Engineer: The target is a Cupin 2 conserved barrel domain-containing protein from Bacteroidota: MDKTITLTTISNDGKGKSYFDQRHFPTDEKGGMWLTDRINALNFRLRSSLPGYKTEFHVAGDPTLIIIQQGTLRITLNDGAQKDFVSGDMFIAEDFLDKAINFNNEIHGHKAEVIGKQSLKAVHIKLSEISA

The starting minibinder is: GFEKLLAGNPAGASLYRQYAEARRVSAAVGAKEHPEQRQEFFEKMEALMRQIAAASGAAQEKLEEKLEALIDEYEDQFQDQDERELERLLRQQ

The two are predicted to dock like this:
Amino acid sequence: MDKTITLTTISNDGKGKSYFDQRHFPTDEKGGMWLTDRINALNFRLRSSLPGYKTEFHVAGDPTLIIIQQGTLRITLNDGAQKDFVSGDMFIAEDFLDKAINFNNEIHGHKAEVIGKQSLKAVHIKLSEISA
Amino acid sequence: GFEKLLAGNPAGASLYRQYAEARRVSAAVGAKEHPEQRQEFFEKMEALMRQIAAASGAAQEKLEEKLEALIDEYEDQFQDQDERELERLLRQQ
Repeated sequence: MDKTITLTTISNDGKGKSYFDQRHFPTDEKGGMWLTDRINALNFRLRSSLPGYKTEFHVAGDPTLIIIQQGTLRITLNDGAQKDFVSGDMFIAEDFLDKAINFNNEIHGHKAEVIGKQSLKAVHIKLSEISA
Repeated sequence: GFEKLLAGNPAGASLYRQYAEARRVSAAVGAKEHPEQRQEFFEKMEALMRQIAAASGAAQEKLEEKLEALIDEYEDQFQDQDERELERLLRQQ
């Protein structure tokens, strides 16, 4: 059975401009589970943020899997595109900038805001490399 | 410098030490990538430390939260990678 797990990403268009995309991870069935290949992690952090927490525009340093446990995280890209992630959602931030491109906060990156009245609780997992 | 400026403020002193470590690690690995962005982060951190030293009460706490967020953003974009590279270089000696 050919099943795929799909995650939303924050990617760049090769010129540093962030956009929402998807990564598709093929799975193999093993003992009643459909599993992706192993994905190496570098480290992870547990995060808690108060309502109203927000950032300026920035880019990812390493590809980072973000798993929302509680609350709502709003991601806004520099072109105005926006998505809200709620409990049970996860996404990969991988809009790191090519060495040849200087960061410009009017063109590049994404910003994050905790919206609603609940604190955000999330897991941030830095990934070493994603080939699929 | 900033160490003395923030010495009477435990939260400020802690944030200064985090800023200082970020600078130390960057220098130790000879970081070359994105030099303008790295410098911009450090200049913003330094400006916030001056503002924290001049503030009190709720205004000071808000500035400390901003500085902490900025330090965390720098760590995520640059310092975590730099620390991994520094560890790699030291193991090769």

Analyst: All structures and binding effects here are computed, with no experimental confirmation.

Engineer: What does the binder mutation D76W do?

Analyst: Asp76, on helix 4, makes a salt bridge and a backbone hydrogen bond to target Lys126. With tryptophan, predicted binding is much weaker than at the start. No reliable binding arrangement emerges; added bulk may contribute in this sequence.

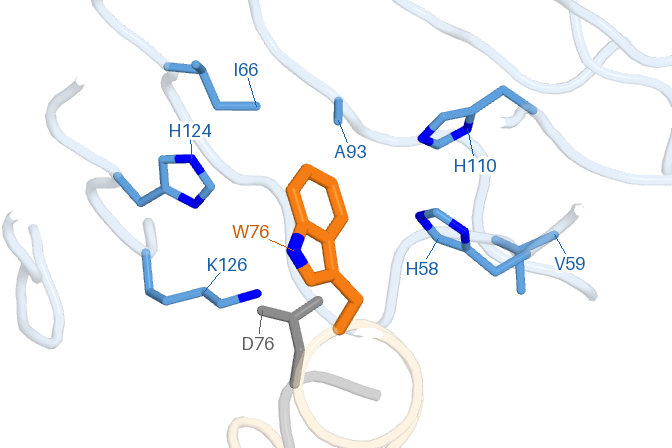
D76W, with the old side chain gray, the new one orange, and target residues including His58, Val59 and Lys126 blue. Throughout, dashed lines are the polar contacts of just the one model drawn; the text counts only contacts that most of the models share.

Engineer: And E33D?

Analyst: Glu33, in a binder loop, rests against target Lys99 and pairs with its charge. Aspartate is computed to be unfavorable. The complex becomes uncertain, but since the charge is retained, shorter reach is a plausible cause.

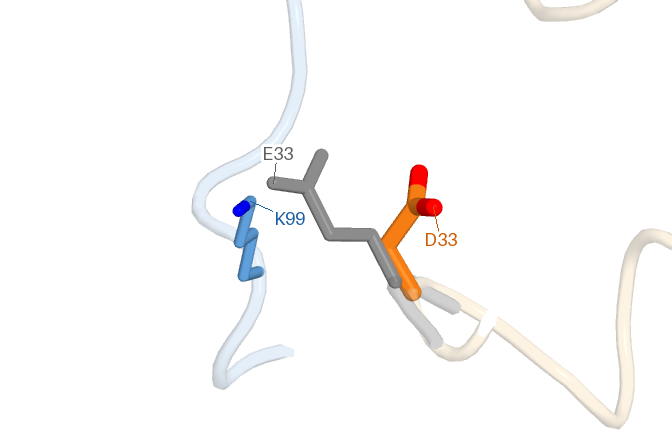
E33D beside target Lys99.

Engineer: What about I71V?

Analyst: Ile71, on helix 4, has no consistent target contact. The variant is predicted to bind worse and cannot be placed reliably. Target contacts do not explain why.

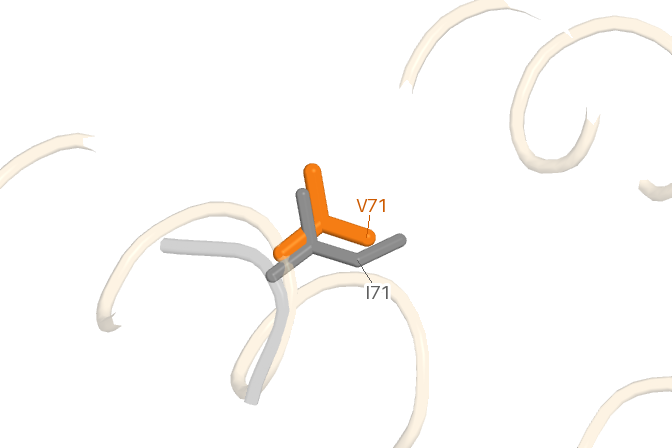
I71V, with no target residue close enough to show.

Engineer: How does D80Q fare?

Analyst: Asp80, on helix 4, forms a salt bridge with target Lys126 and a hydrogen bond with Asn43, near the like-charged Asp62. Glutamine is predicted to diminish binding sharply. Its placement is uncertain, but losing the salt bridge probably outweighs any relief from repulsion.

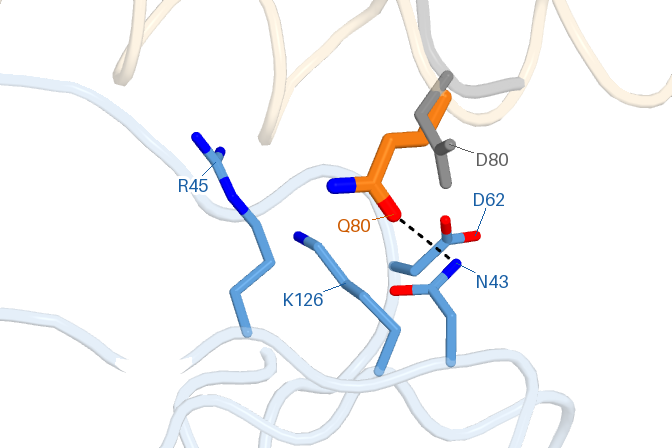
D80Q among target Asn43, Arg45, Asp62 and Lys126.

Engineer: What happens with Q37V?

Analyst: Gln37, on helix 3, lies against target Phe103. Valine is predicted to be very harmful. No dependable complex results; a short, branched side chain may reach poorly or suit the helix less well.

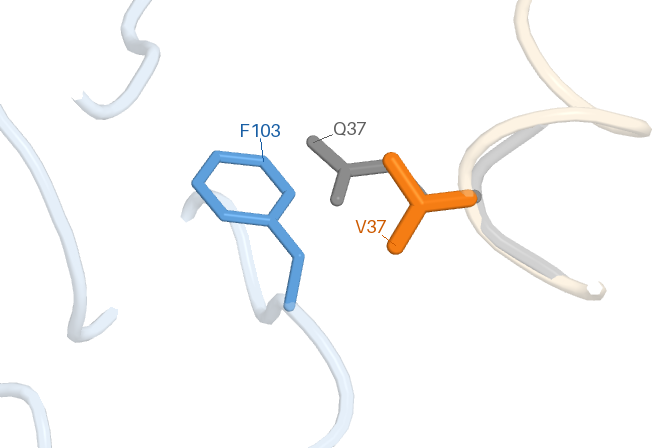
Q37V overlaid on the earlier design's pose, beside target Phe103.

Engineer: And L70V?

Analyst: Leu70, on helix 4, makes no lasting contact with the target. Predicted binding is weaker, so the starting design remains the running best. Docking is uncertain, and valine's lower helix preference is only a possible explanation.

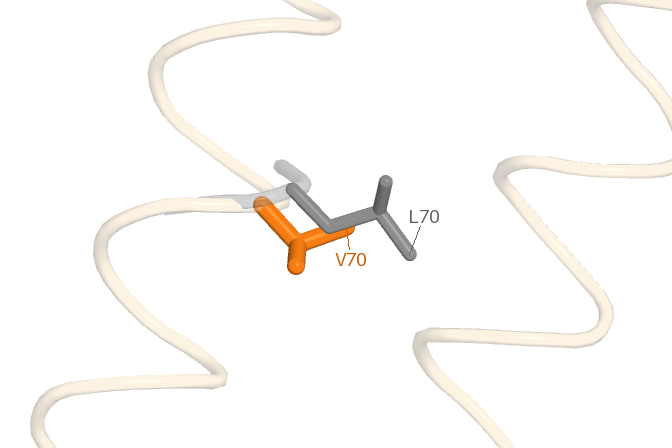
L70V, with no target residue in drawing range.

Engineer: What does D76G give?

Analyst: It removes the aspartate that pairs with target Lys126. The variant is predicted to bind far better and becomes the running best. The binder shifts, with Gly76 grazing target Val59, Ala60 and Gly61. Binder His34 and Glu65 gain hydrogen bonds to the target backbone at Lys99 and Leu50 respectively, while binder Gln37 leaves target Phe103. Glycine may let the helix settle closer to the target loop.

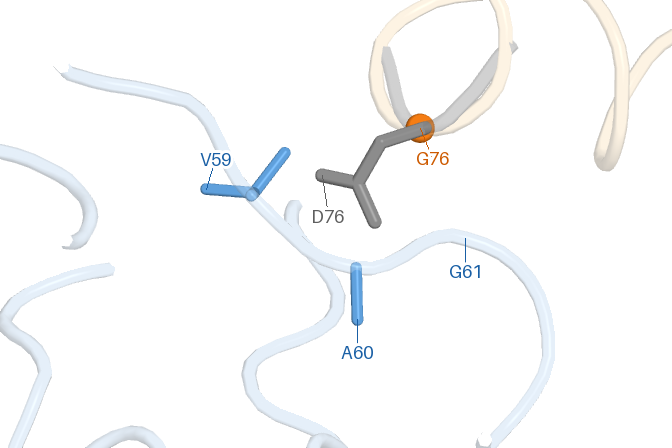
D76G near target Val59, Ala60 and Gly61, with the old binder overlaid on the new pose.

Engineer: From there, what about G76V?

Analyst: Gly76 only brushes that loop. Valine is computed to be highly unfavorable. The binder has no well-defined placement, perhaps because branching next to its backbone crowds the loop.

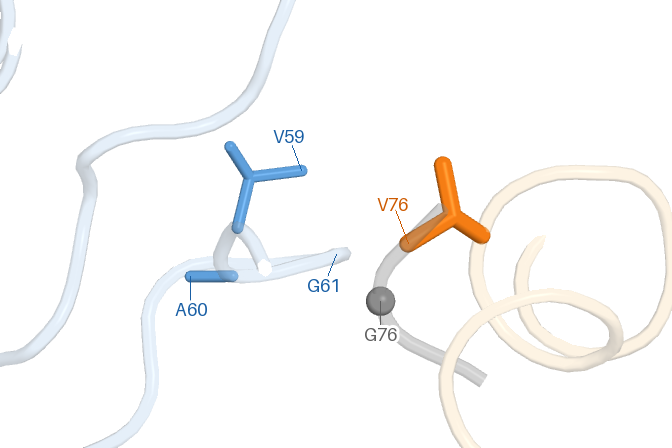
G76V beside target Val59, Ala60 and Gly61.

Engineer: How does the E75W step turn out?

Analyst: Glu75, on helix 4, forms salt bridges with target Arg45 and Lys126. Predicted binding is much weaker with tryptophan. Its contacts are unresolved, but a neutral ring probably cannot replace an acid between two positive charges.

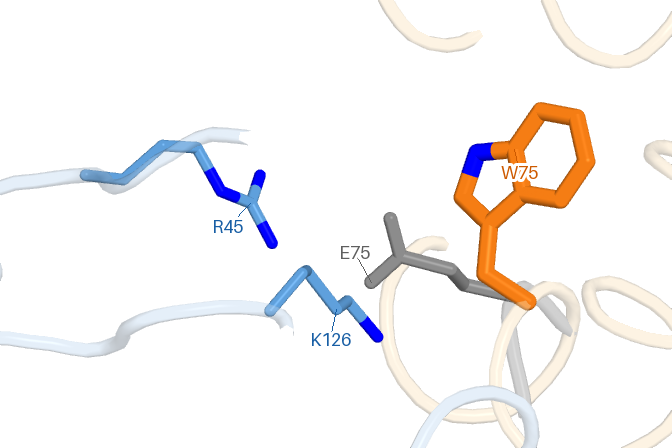
E75W overlaid on the earlier design's pose, with target Arg45 and Lys126.

Engineer: And Q37V, now with Gly76 present?

Analyst: Here binder Gln37 hydrogen-bonds to target Asn102. Valine is again predicted to diminish binding greatly. No trustworthy arrangement appears, and its inability to make that side-chain bond may contribute.

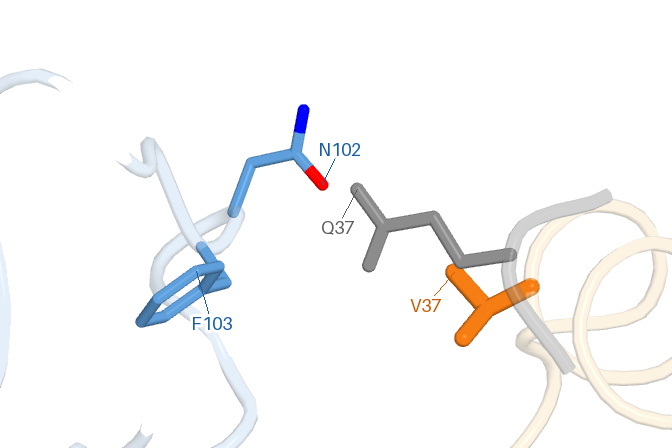
Q37V overlaid on the earlier design's pose, near target Asn102 and Phe103.

Engineer: What comes of F41Y?

Analyst: Phe41, on helix 3, has no persistent target contact. Tyrosine is predicted to boost binding and joins Gly76 in the running best. It has no regular partner on the target either, but binder Glu61 now meets target Leu50, and binder Glu68 meets target Tyr53. The benefit seems indirect.

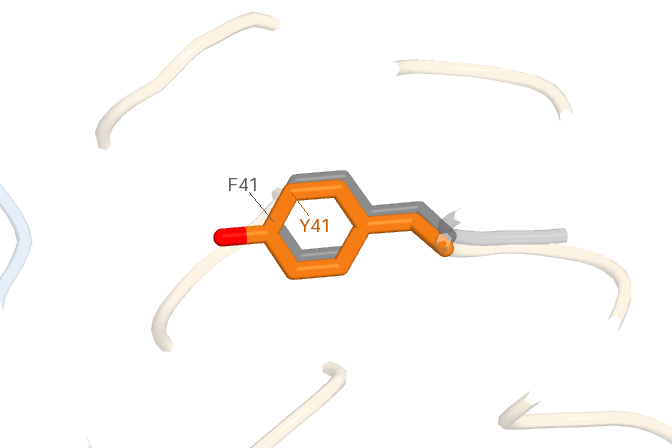
F41Y, with no target residue near enough to draw.

Engineer: What about Q37Y?

Analyst: Binder Gln37 now only skims target Asn102 and Phe103. The tyrosine variant is predicted to bind much worse. Its position on the target is unclear, and such light contacts hardly explain so large a loss.

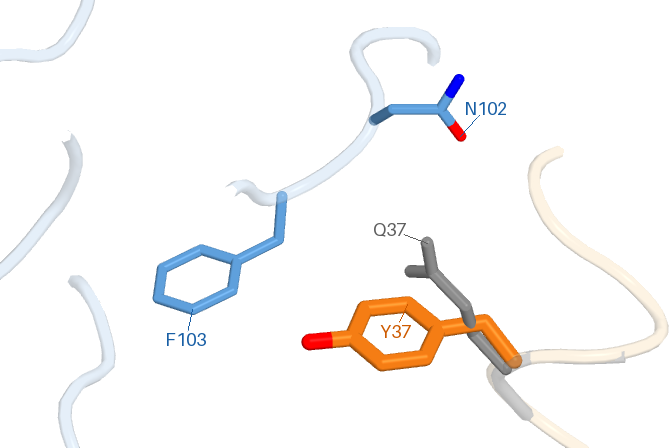
Q37Y overlaid on the earlier design's pose, beside target Asn102 and Phe103.

Engineer: And G76W?

Analyst: Gly76 sits lightly against target Val59, Ala60 and Gly61. Tryptophan is predicted to be harmless, with binding about unchanged, so the running best keeps glycine. The binder shifts, laying the ring against target Tyr53, Thr55, His58 and His124, while its backbone bonds to target Gly61 and Lys126. These gains may offset the hydrogen bonds binder His34 loses. Only Tyr41 separates this variant from the earlier D76W, so tolerance for the ring appears to depend on context.

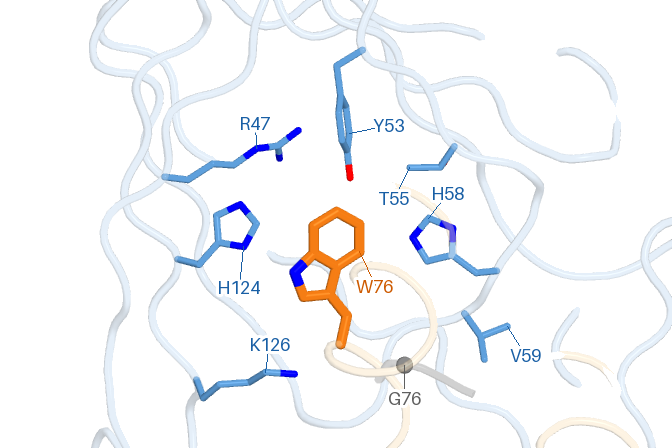
G76W among target residues including Tyr53, Thr55, His58 and His124.

Engineer: What does F78N do?

Analyst: Phe78, on helix 4, leans on target Lys99. Asparagine is computed to be strongly unfavorable. It keeps no stable target contact, and binder His34 loses hydrogen bonds to the target backbone at Ala100 and Ile101. The ring may both cover the lysine's hydrocarbon stem and help position the binder loop.

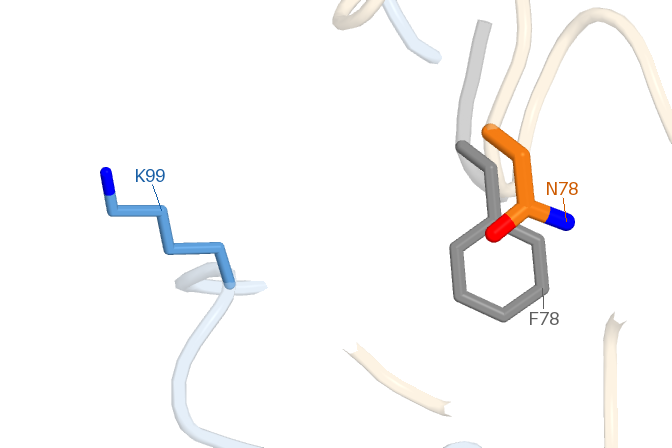
F78N beside target Lys99.

Engineer: How about E65I?

Analyst: Glu65, on helix 4, touches target Leu50 and Tyr53 and hydrogen-bonds to the Leu50 backbone. Isoleucine is predicted to be helpful and is carried forward. It gives up the hydrogen bond but still nestles against both residues, whose largely nonpolar surfaces probably suit it. Binder Gln77 also gains contact with target His58 and a hydrogen bond to the Val59 backbone.

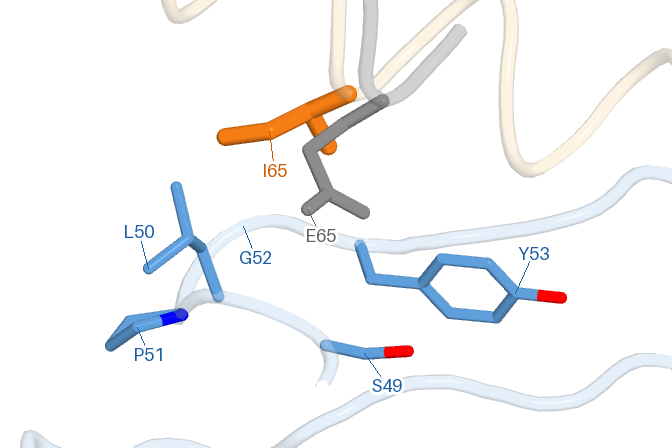
E65I alongside target Ser49 through Tyr53.

Engineer: What is the effect of D80R?

Analyst: Binder Asp80 pairs with target Lys126, lies against Gly61 and Asp62, and hydrogen-bonds to the Asp62 backbone. Reversing the charge is predicted to be very harmful. Arginine sits near target Arg45 and Lys126, which likely repel it, and binder Glu75 also loses its salt bridge to that lysine.

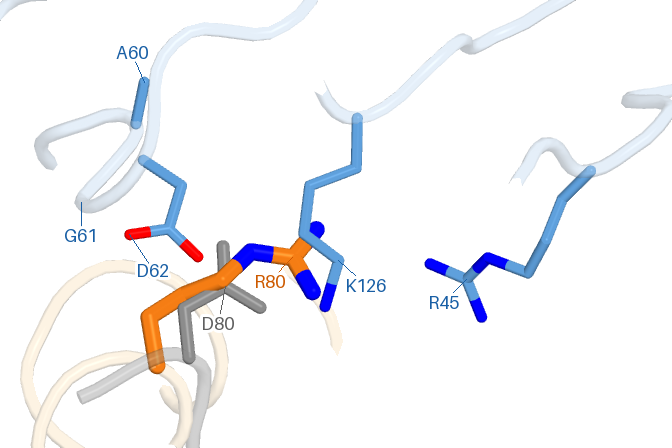
D80R with target Arg45, Ala60, Gly61, Asp62 and Lys126.

Engineer: And R84V?

Analyst: Arg84, on helix 4, contacts target Leu42 and forms a salt bridge with Asp62. Predicted binding is weaker with valine, so arginine stays. Valine scarcely reaches that aspartate, suggesting that length and positive charge matter here.

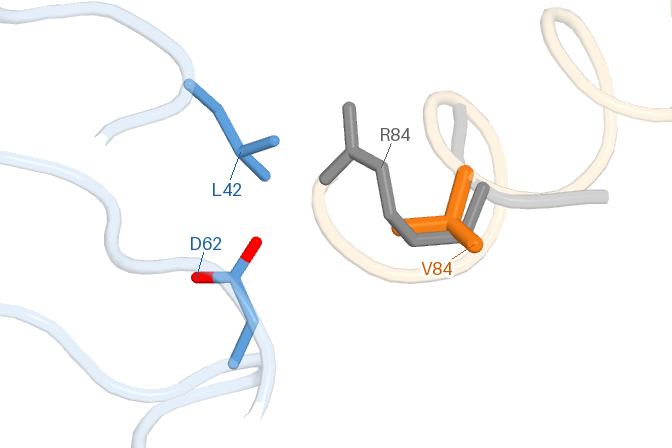
R84V near target Leu42 and Asp62.

Engineer: Which design is best overall?

Analyst: The one carrying D76G, F41Y and E65I, which is predicted to bind far better than the start: GFEKLLAGNPAGASLYRQYAEARRVSAAVGAKEHPEQRQEYFEKMEALMRQIAAASGAAQEKLEIKLEALIDEYEGQFQDQDERELERLLRQQ

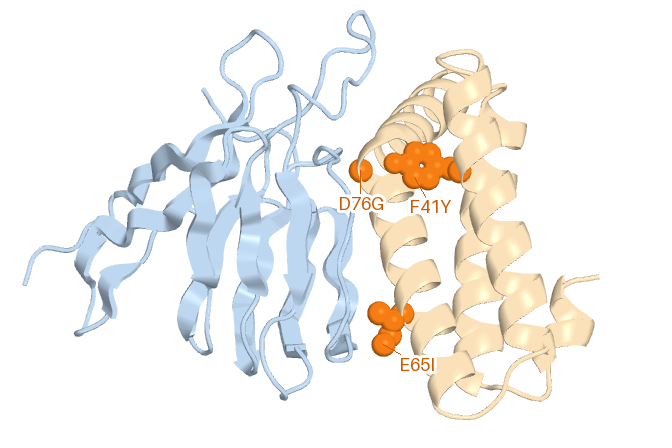
The final complex, with the target pale blue, the binder pale orange, and side chains that differ from the start as orange spheres.

Engineer: What does this target want from a binder?

Analyst: The predictions favor an interface carried mainly by helix 4. Acids at binder positions 75 and 80 face the target's Arg45 and Lys126 patch, while arginine at 84 reaches target Asp62. Nonpolar isoleucine at 65 suits target Leu50 and Tyr53. Glycine at 76 allows a backbone hydrogen bond to target Gly61; valine there is disfavored, and tryptophan is tolerated only in the variant with Tyr41.

Around target Lys99, the predictions favor a long acid at binder position 33 and an aromatic ring at 78, with binder His34 supplying hydrogen bonds. They also prefer binder Gln37, Tyr41, Leu70 and Ile71 to the alternatives tried, despite little direct contact. They argue against removing or reversing the paired charges, shortening the side chains that reach them, or assuming that a residue away from the interface is free to change.